Biochemist: The target is a LysR family transcriptional regulator from an unclassified Pseudomonas, possibly just one domain, and the starting design is a 64-residue minibinder.

Target: MSQGPAATTLPPRSFGALKISSRQITLLNALGEFGNLRRAATAMHTTQPAASLLLQQLEERLGVRLFERLPRGMQPTLYGEVMIRYAQGALHEFEQAQAQIAELERGAMGRAPSAA

Starting design: MSERERRRRKMRLVRELRRFLPRVYRLIFLESDGDDDGAASAEAVRLFRGIASAAREVMARILQ

The two are predicted to dock like this:
């Protein structure tokens, strides 16, 4: 009979390899568009504390600040500009794929199928 | 604004971006815990390529 890991070493892989979640991509796009955490949170259908935490976690993983808190709102840093553009590219790739799928569906309806 | 000062600022920003990319590379490929396949995964390569491409675009804008 073996006990669970109650007294064993702590195995926690704190973060693992860096990954950028879809929610983080959405957040970066919203912050790039609005420059305002409250509006970004509203656009993402979440709360401002949740959006703030999501951003903070990304900044901590990257080891850089992506935005500066100013009296008038949030302004991207140099690294923030990079990450916003990355997130915009990821969103545009998704949108391009959807447009290509729609084009294929339209072509299939407007011309004979290639086989069978 | 002086052209010399503008060029110096641009070069500083380029150096900062150059230091950021090795950090991202390490976070994606070298800090993968417990599984060495993470360093070679297609997802990891795609993520790094996307961030590097974005950094290049930002750099091009700064130098323009």
């Amino acid at each position: 009979m073996s006990q669970g890991p109650a007294a064993t070493t702590l195995p926690p892989r704190s973060f693992g390899a860096l990954k950028i979640s879809s929610r983080q991509i959405t957040l970066l796009n919203a912050l790039g568009e609005f420059g305002n955490l409250r509006r970004a949170a509203t656009a993402m259908h979440t709360t401002q504390p949740a959006a703030s935490l999501l951003l903070q976690q990304l900044e901590e993983r990257l080891g850089v600040r992506l935005f500066e808190r100013l009296p008038r709102g949030m302004q991207p840093t140099l690294y923030g500009e990079v990450m916003i553009r990355y997130a915009q590219g990821a969103l545009h790739e998704f949108e391009q794929a959807q447009a290509q799928i729609a084009e294929l569906e339209r072509g299939a309806m407007g011309r004979a199928p290639s086989a069978a | 604004m002086s052209e010399r000062e503008r060029r110096r600022r641009k070069m500083r920003l380029v150096r900062e971006l150059r230091r950021f990319l090795p950090r991202v590379y390490r976070l994606i490929f070298l800090e993968s815990d417990g599984d060495d396949d993470g360093a070679a995964s297609a997802e990891a390569v795609r993520l790094f390529r996307g961030i590097a491409s974005a950094a290049r675009e930002v750099m091009a804008r700064i130098l323009q």

How does the binder sit?

Structural biologist: All the structures and outcomes here are computed, and none has been measured. Two binder helices cover a largely hydrophobic patch. On the first, Leu13, Leu17 and Phe20 lie along the target's Leu78, Tyr79 and Val82, while Leu27 and Ile28 meet its loop residue Leu18. The second, from Leu47 to Val58, runs past the target's Tyr86, Arg85 and Val82.

Biochemist: The first step is E31D/V58Q. Binder Glu31 grazes the target's Gly16 and Ala17, and Val58 rests against its Glu81 and Val82. What happens?

Structural biologist: Predicted binding is stronger, and both mutations carry forward. Gln58 keeps the Val82 contact and hydrogen-bonds to the target's Glu81 and Arg85, while Asp31 only skims the loop. Binder Leu17 also reaches Val82, and Arg23 bonds to the target's Gly63 backbone. An amide can donate and accept hydrogen bonds, so it plausibly suits those opposite charges, though its effect isn't isolated.

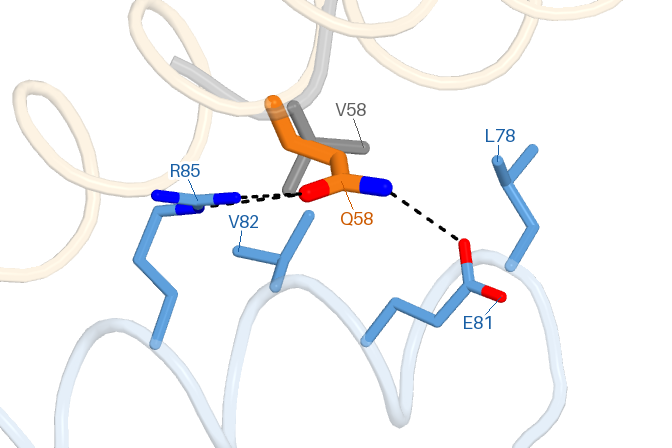
V58Q beside the target's Leu78, Glu81, Val82 and Arg85, with the old side chain gray, the new one orange and target residues blue. Only one of the repeated predictions is pictured each time, with dashes for its possible hydrogen bonds; some don't hold up in repeat predictions, and the text doesn't count them.

Biochemist: Next comes E16A/D31E/A44R. Binder Glu16 leans on the target's Leu78, Asp31 skims the loop, and Ala44 has no lasting contact.

Structural biologist: This is expected to help, and it becomes the best design so far. Ala16 lightly touches the target's Leu78 and Tyr79, Glu31 brushes the loop, and Arg44 finds no partner. Removing a charge beside leucine might be favorable, but the contacts don't explain the gain.

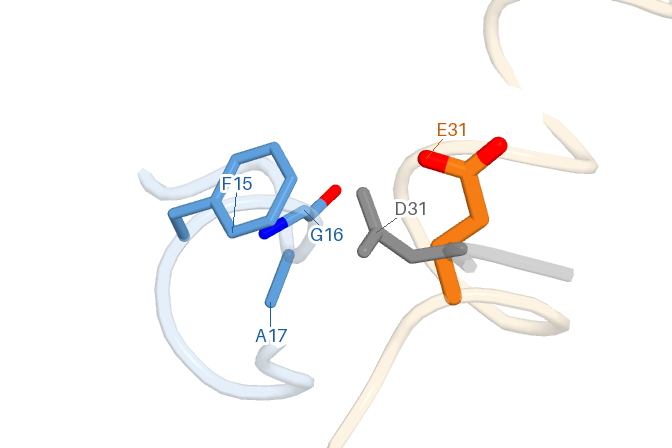
D31E near the target's Phe15, Gly16 and Ala17.

Biochemist: What about S32G/D33E, in the binder's loop? Ser32 just reaches the target's Ala17, and Asp33 holds nothing steadily.

Structural biologist: Both are predicted to be tolerated, with essentially no change, and neither is kept. Gly32 grazes the target's Gly16 and Ala17, and Glu33 stays free, so these positions probably contribute little.

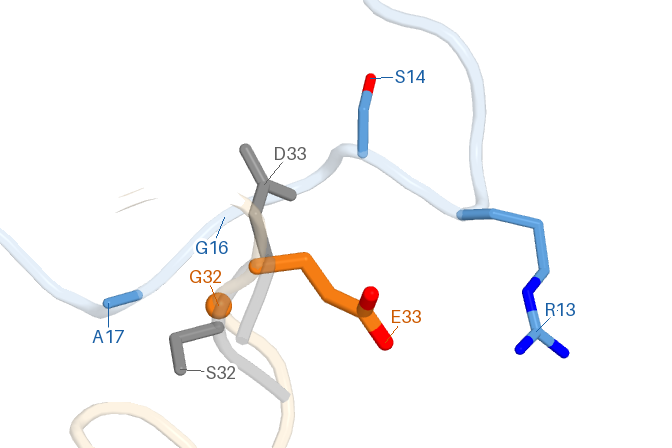
S32G/D33E with the target's Arg13, Ser14, Gly16 and Ala17.

Biochemist: In I28M/A54K, binder Ile28 starts against the target's Leu18, and Ala54 against its Val82, Arg85 and Tyr86.

Structural biologist: The pair is predicted to be severely damaging and is dropped. No reliable binding arrangement emerges. Lysine may crowd a snug site and bring positive charge near Arg85, although methionine could contribute too.

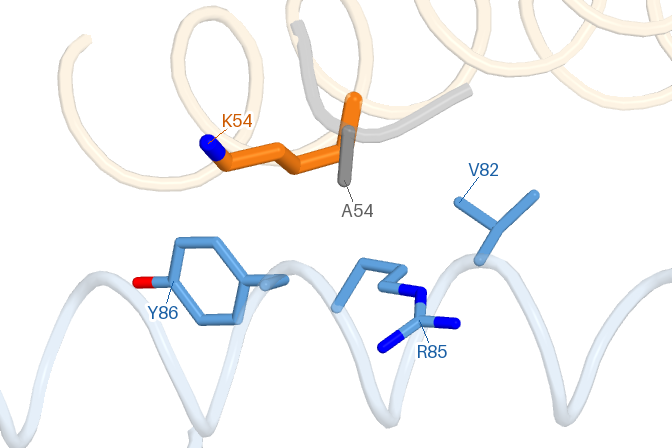
A54K among the target's Val82, Arg85 and Tyr86.

Biochemist: And A16P/L17T/L47T? Binder Ala16 brushes the target's Leu78 and Tyr79, Leu17 lies on both plus Val82, and Leu47 contacts its Leu18, Ile20 and Tyr86.

Structural biologist: That scores far below the best design so far, with the binder's placement uncertain. Proline may disrupt the first helix, and the threonines offer less hydrophobic surface than the leucines did.

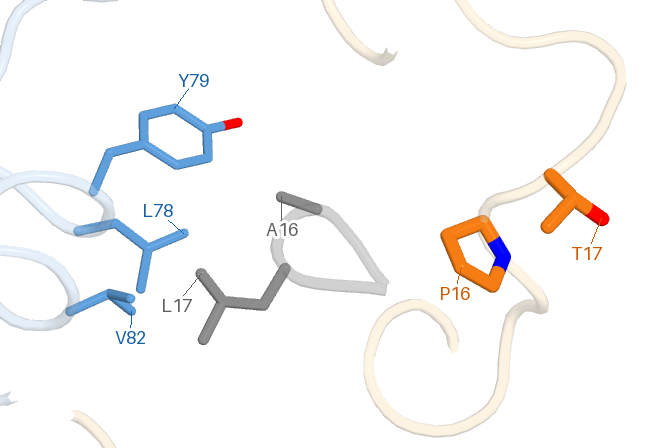
L17T and A16P, overlaid on the earlier pose, by the target's Leu78, Tyr79 and Val82.

Biochemist: Then R56E/E57I. Binder Arg56 has no stable target contact, while Glu57 lies against the target's Arg85 and forms a salt bridge with it.

Structural biologist: The step is expected to enhance affinity, giving a new best design so far. Ile57 still rests on Arg85, and Glu56 has no steady partner. The salt bridge thus appears dispensable. Isoleucine may cover arginine's aliphatic stem well, but the charge reversal at 56 could also matter.

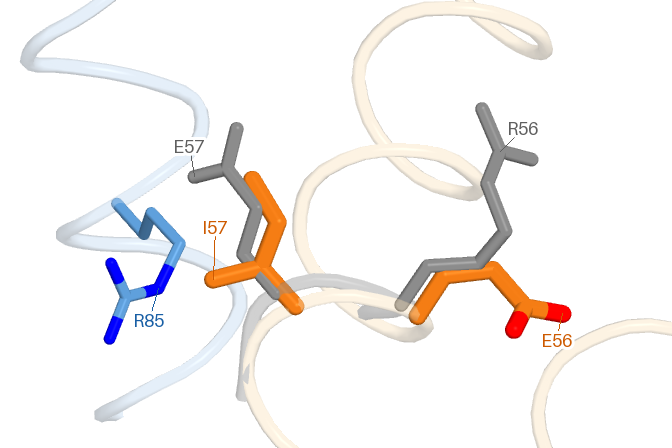
E57I and R56E with the target's Arg85.

Biochemist: How does L47K/A55L/R61F fare? Binder Leu47 sits among the target's Leu18, Ile20 and Tyr86, Ala55 touches its Val82, and the binder's Arg61 is near the like-charged target Arg85.

Structural biologist: Predicted binding is much weaker, so these are discarded. Lys47 trades hydrophobic packing for a hydrogen bond to the target's Leu18 backbone, Leu55 hardly reaches Val82, and Phe61 makes no lasting contact. Binder Phe20 picks up the target's Leu62, but Ala54 loses Val82. The lost packing probably outweighs any relief from repulsion.

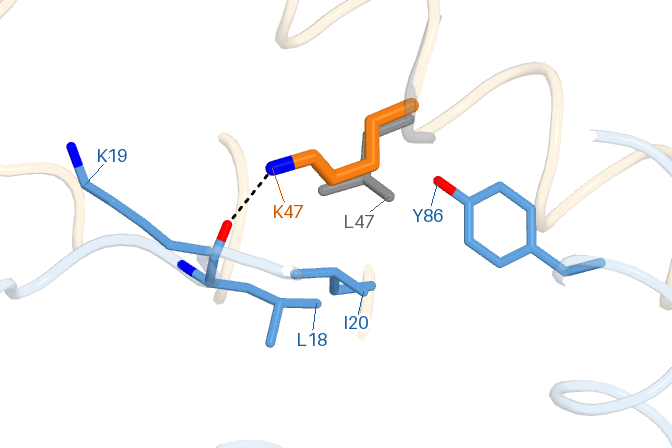
L47K beside the target's Leu18, Lys19, Ile20 and Tyr86.

Biochemist: Take F20Y/A55M. By now binder Phe20 nestles against the target's Val64 and Tyr79, with Ala55 on its Val82.

Structural biologist: This is expected to hurt badly, and the binder has no dependable position. Tyrosine may put a hydroxyl where it lacks a partner, or methionine may need more room than alanine's site offers.

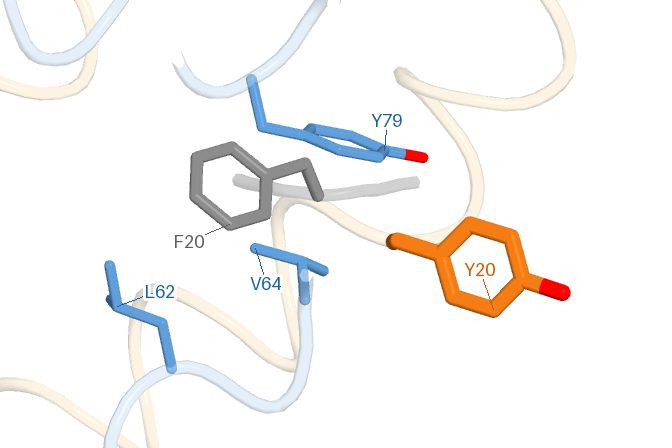
F20Y, placed on the earlier pose, near the target's Leu62, Val64 and Tyr79.

Biochemist: What of E31A/A55G? In the best design so far, binder Glu31 forms a backbone-to-backbone hydrogen bond with the target's Ala17, and Ala55 contacts its Val82.

Structural biologist: It scores far lower, without a trustworthy pose. Glycine removes the methyl group and tends to loosen helices, which may be the cause. Alanine at 31 could in principle keep the backbone bond, so its share is unclear.

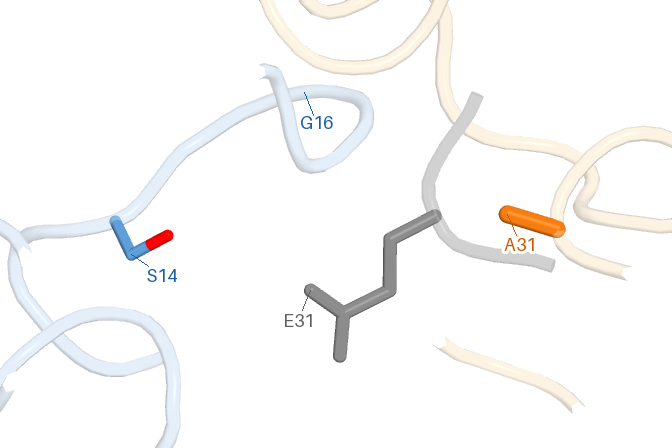
E31A, superimposed on the earlier pose, with the target's Ser14 and Gly16.

Biochemist: Now A16S/L47N/I51L. Binder Ala16 skims the target's Leu78 and Tyr79, Leu47 meets its Leu18, Ile20 and Tyr86, and Ile51 presses on its Met83 and Tyr86.

Structural biologist: A large drop in affinity is predicted, and the docking is unresolved. Polar asparagine seems a poor match for that hydrophobic site, though serine and the altered branching at 51 can't be excluded.

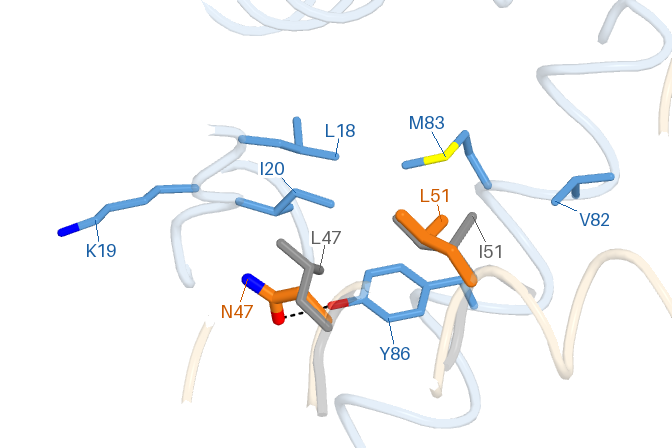
I51L and L47N by the target's Leu18, Ile20, Val82, Met83 and Tyr86.

Biochemist: L13F/R23F/L27F brings in aromatic rings. Binder Leu13 touches the target's Leu78, and Arg23 now bonds to its Leu62 backbone. Leu27 lies on the target's Leu18 and Leu62, with a main-chain hydrogen bond to Leu18.

Structural biologist: Predicted binding weakens sharply, leaving no credible arrangement. Phenylalanine cannot supply arginine's side-chain hydrogen bond, and the rings may fit poorly in the leucine sites.

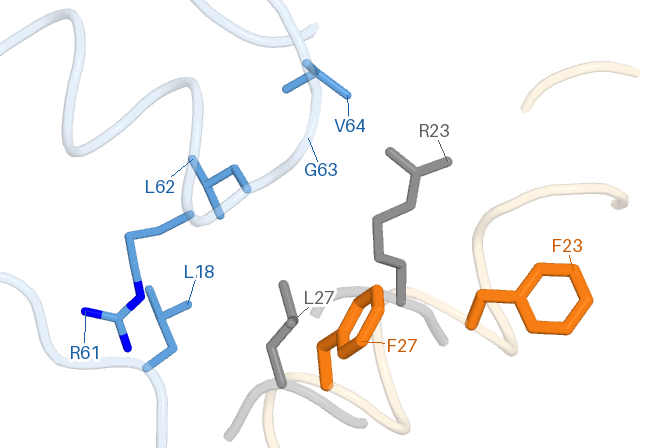
L27F and R23F, set on the earlier pose, near the target's Leu18, Arg61, Leu62, Gly63 and Val64.

Biochemist: And L17W/Q58R? Binder Leu17 covers the target's Leu78, Tyr79 and Val82, while Gln58 touches Val82 and bridges its Glu81 and Arg85.

Structural biologist: Together they are predicted to be highly damaging, and no clear pose results. Tryptophan may be too bulky. Arginine could pair with Glu81, but would probably repel Arg85.

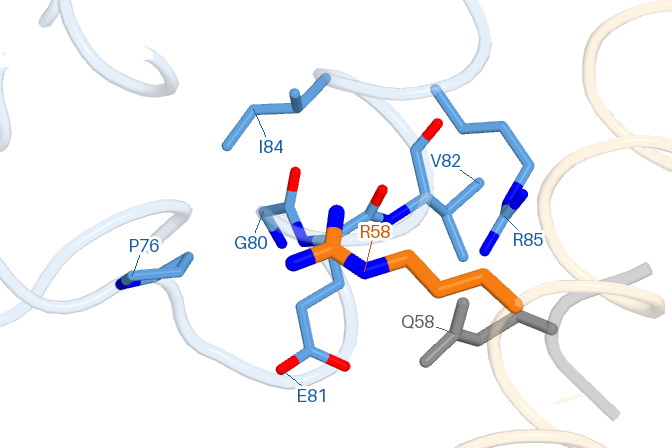
Q58R, overlaid on the earlier pose, with target residues including Glu81, Val82 and Arg85.

Biochemist: Consider L27N/I51V. Binder Leu27 holds the target's Leu18 and Leu62, and Ile51 its Met83 and Tyr86.

Structural biologist: This is expected to reduce affinity greatly. Val51 keeps the same partners. Asn27 bonds to the backbone of the target's Arg61 but gives up the leucine packing and the Leu18 hydrogen bond, and binder Arg23 loses its bond to Leu62. That makes position 27 the likelier cause.

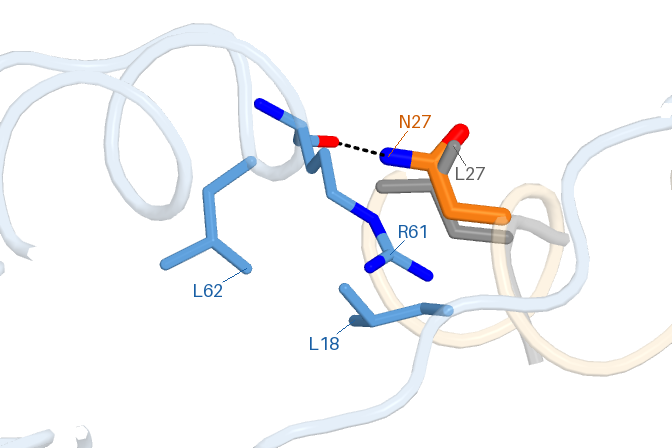
L27N beside the target's Leu18, Arg61 and Leu62.

Biochemist: What happens with E31A/R61F? Binder Glu31 has its backbone bond to the target's Ala17, and binder Arg61 sits near the target's Arg85.

Structural biologist: The variant scores far below the best design so far and cannot be placed reliably. The contacts don't explain this, since alanine retains the backbone groups and phenylalanine removes an apparent repulsion.

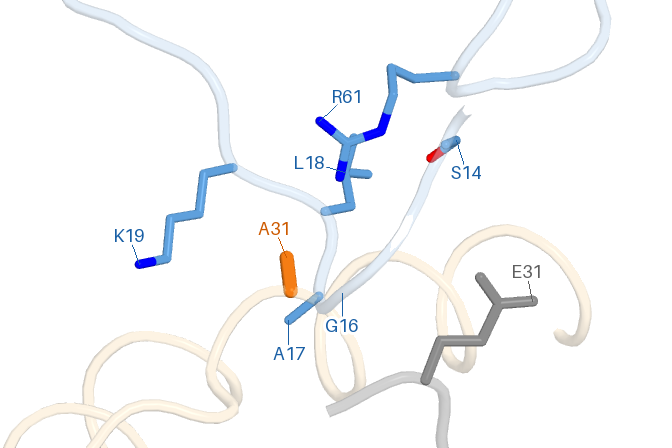
E31A, laid over the earlier pose, with the target's Ser14, Gly16, Ala17, Leu18, Lys19 and Arg61.

Biochemist: Next is E31M/A54K/I57D. Binder Glu31 bonds to the target's Ala17, Ala54 tucks against its Val82, Arg85 and Tyr86, and Ile57 lies along Arg85.

Structural biologist: Much weaker binding is predicted, with no convincing placement. Aspartate offers Arg85 an opposite charge, but the combination still loses. Both variants containing Lys54 fare badly, which suggests crowding without proving it.

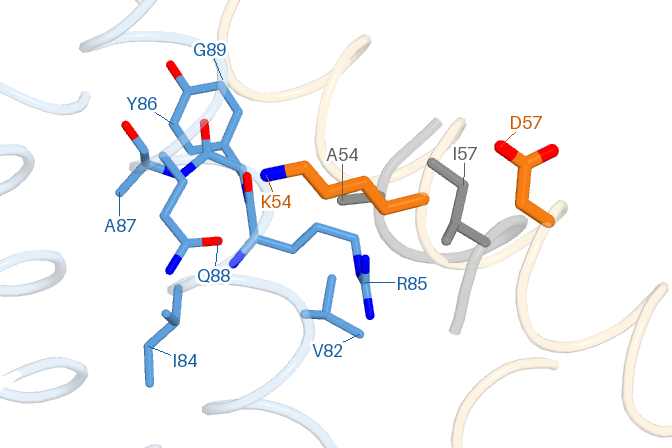
A54K and I57D, superimposed on the earlier pose, near target residues including Val82, Arg85 and Tyr86.

Biochemist: How about L17G/L27I? Binder Leu17 contacts the target's Leu78, Tyr79 and Val82, and Leu27 its Leu18 and Leu62.

Structural biologist: These are expected to hurt considerably, and the pose is indeterminate. Glycine strips away a well-packed side chain and may destabilize the helix, so this says little about isoleucine alone.

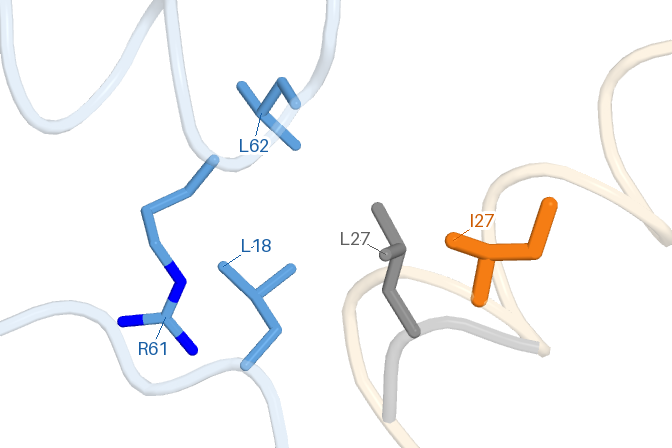
L27I, placed on the earlier pose, by the target's Leu18, Arg61 and Leu62.

Biochemist: And E31Q/L47A? Binder Glu31 pairs with the target's Ala17 backbone, and Leu47 spans its Leu18, Ile20 and Tyr86.

Structural biologist: The pair is predicted to be very damaging. The binder shifts, Gln31 merely brushes the target's Ala17, Leu18 and Lys19, and Ala47 only grazes its Tyr86. Binder Arg23 also loses its bond to the target's Leu62. Alanine is probably too small to anchor this site.

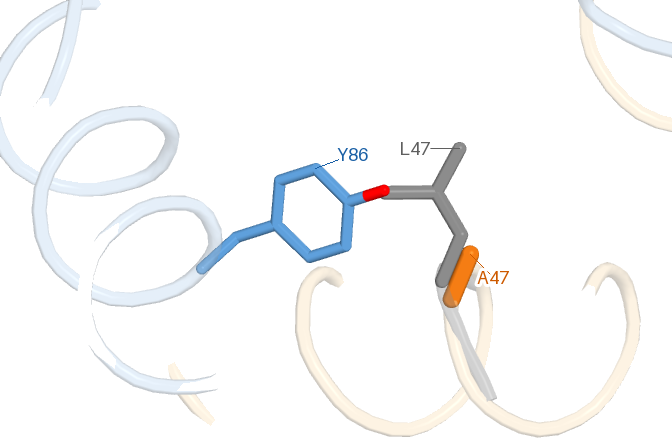
L47A near the target's Tyr86, with the old binder overlaid on the new pose.

Biochemist: Which design comes out best overall?

Structural biologist: The one carrying E16A/A44R/R56E/E57I/V58Q, with position 31 back at glutamate. It scores far above the start, and its interface is predicted with confidence.

Final design: MSERERRRRKMRLVRALRRFLPRVYRLIFLESDGDDDGAASAERVRLFRGIASAAEIQMARILQ

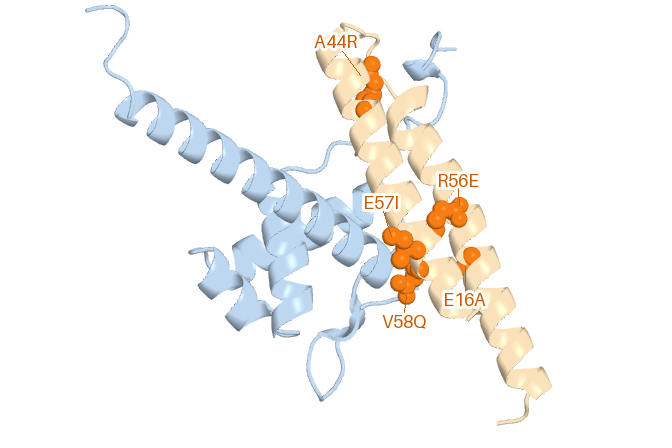
The final complex, with the target pale blue, the binder pale orange and side chains that differ from the start as orange spheres.

Biochemist: So what does this target want from a binder?

Structural biologist: The predictions favor well-fitted hydrophobic side chains, though every step combines mutations, so individual preferences are inferences. Binder Leu13, Leu17 and Phe20 cover the target's Leu78, Tyr79, Val82 and Val64. Leu27, Ile28, Leu47 and Ile51 engage the surface from its Leu18, Ile20 and Leu62 to Met83 and Tyr86. Alanine appears to suit binder positions 54 and 55, close against the target's Val82.

At the edge, the predictions favor binder Gln58 between the target's Glu81 and Arg85, Ile57 along Arg85, and hydrogen bonds to the target's backbone from Arg23, Leu27 and Glu31. Position 31 seems safest left acidic, for unclear reasons, while 32 and 33 look more forgiving.

They disfavor polar or much smaller residues at binder positions 17, 27 and 47, large rings in place of the leucines, bulk at 54 or 55, and glycine or proline in the contacting helices. A new hydrogen bond seems poor compensation for lost hydrophobic packing.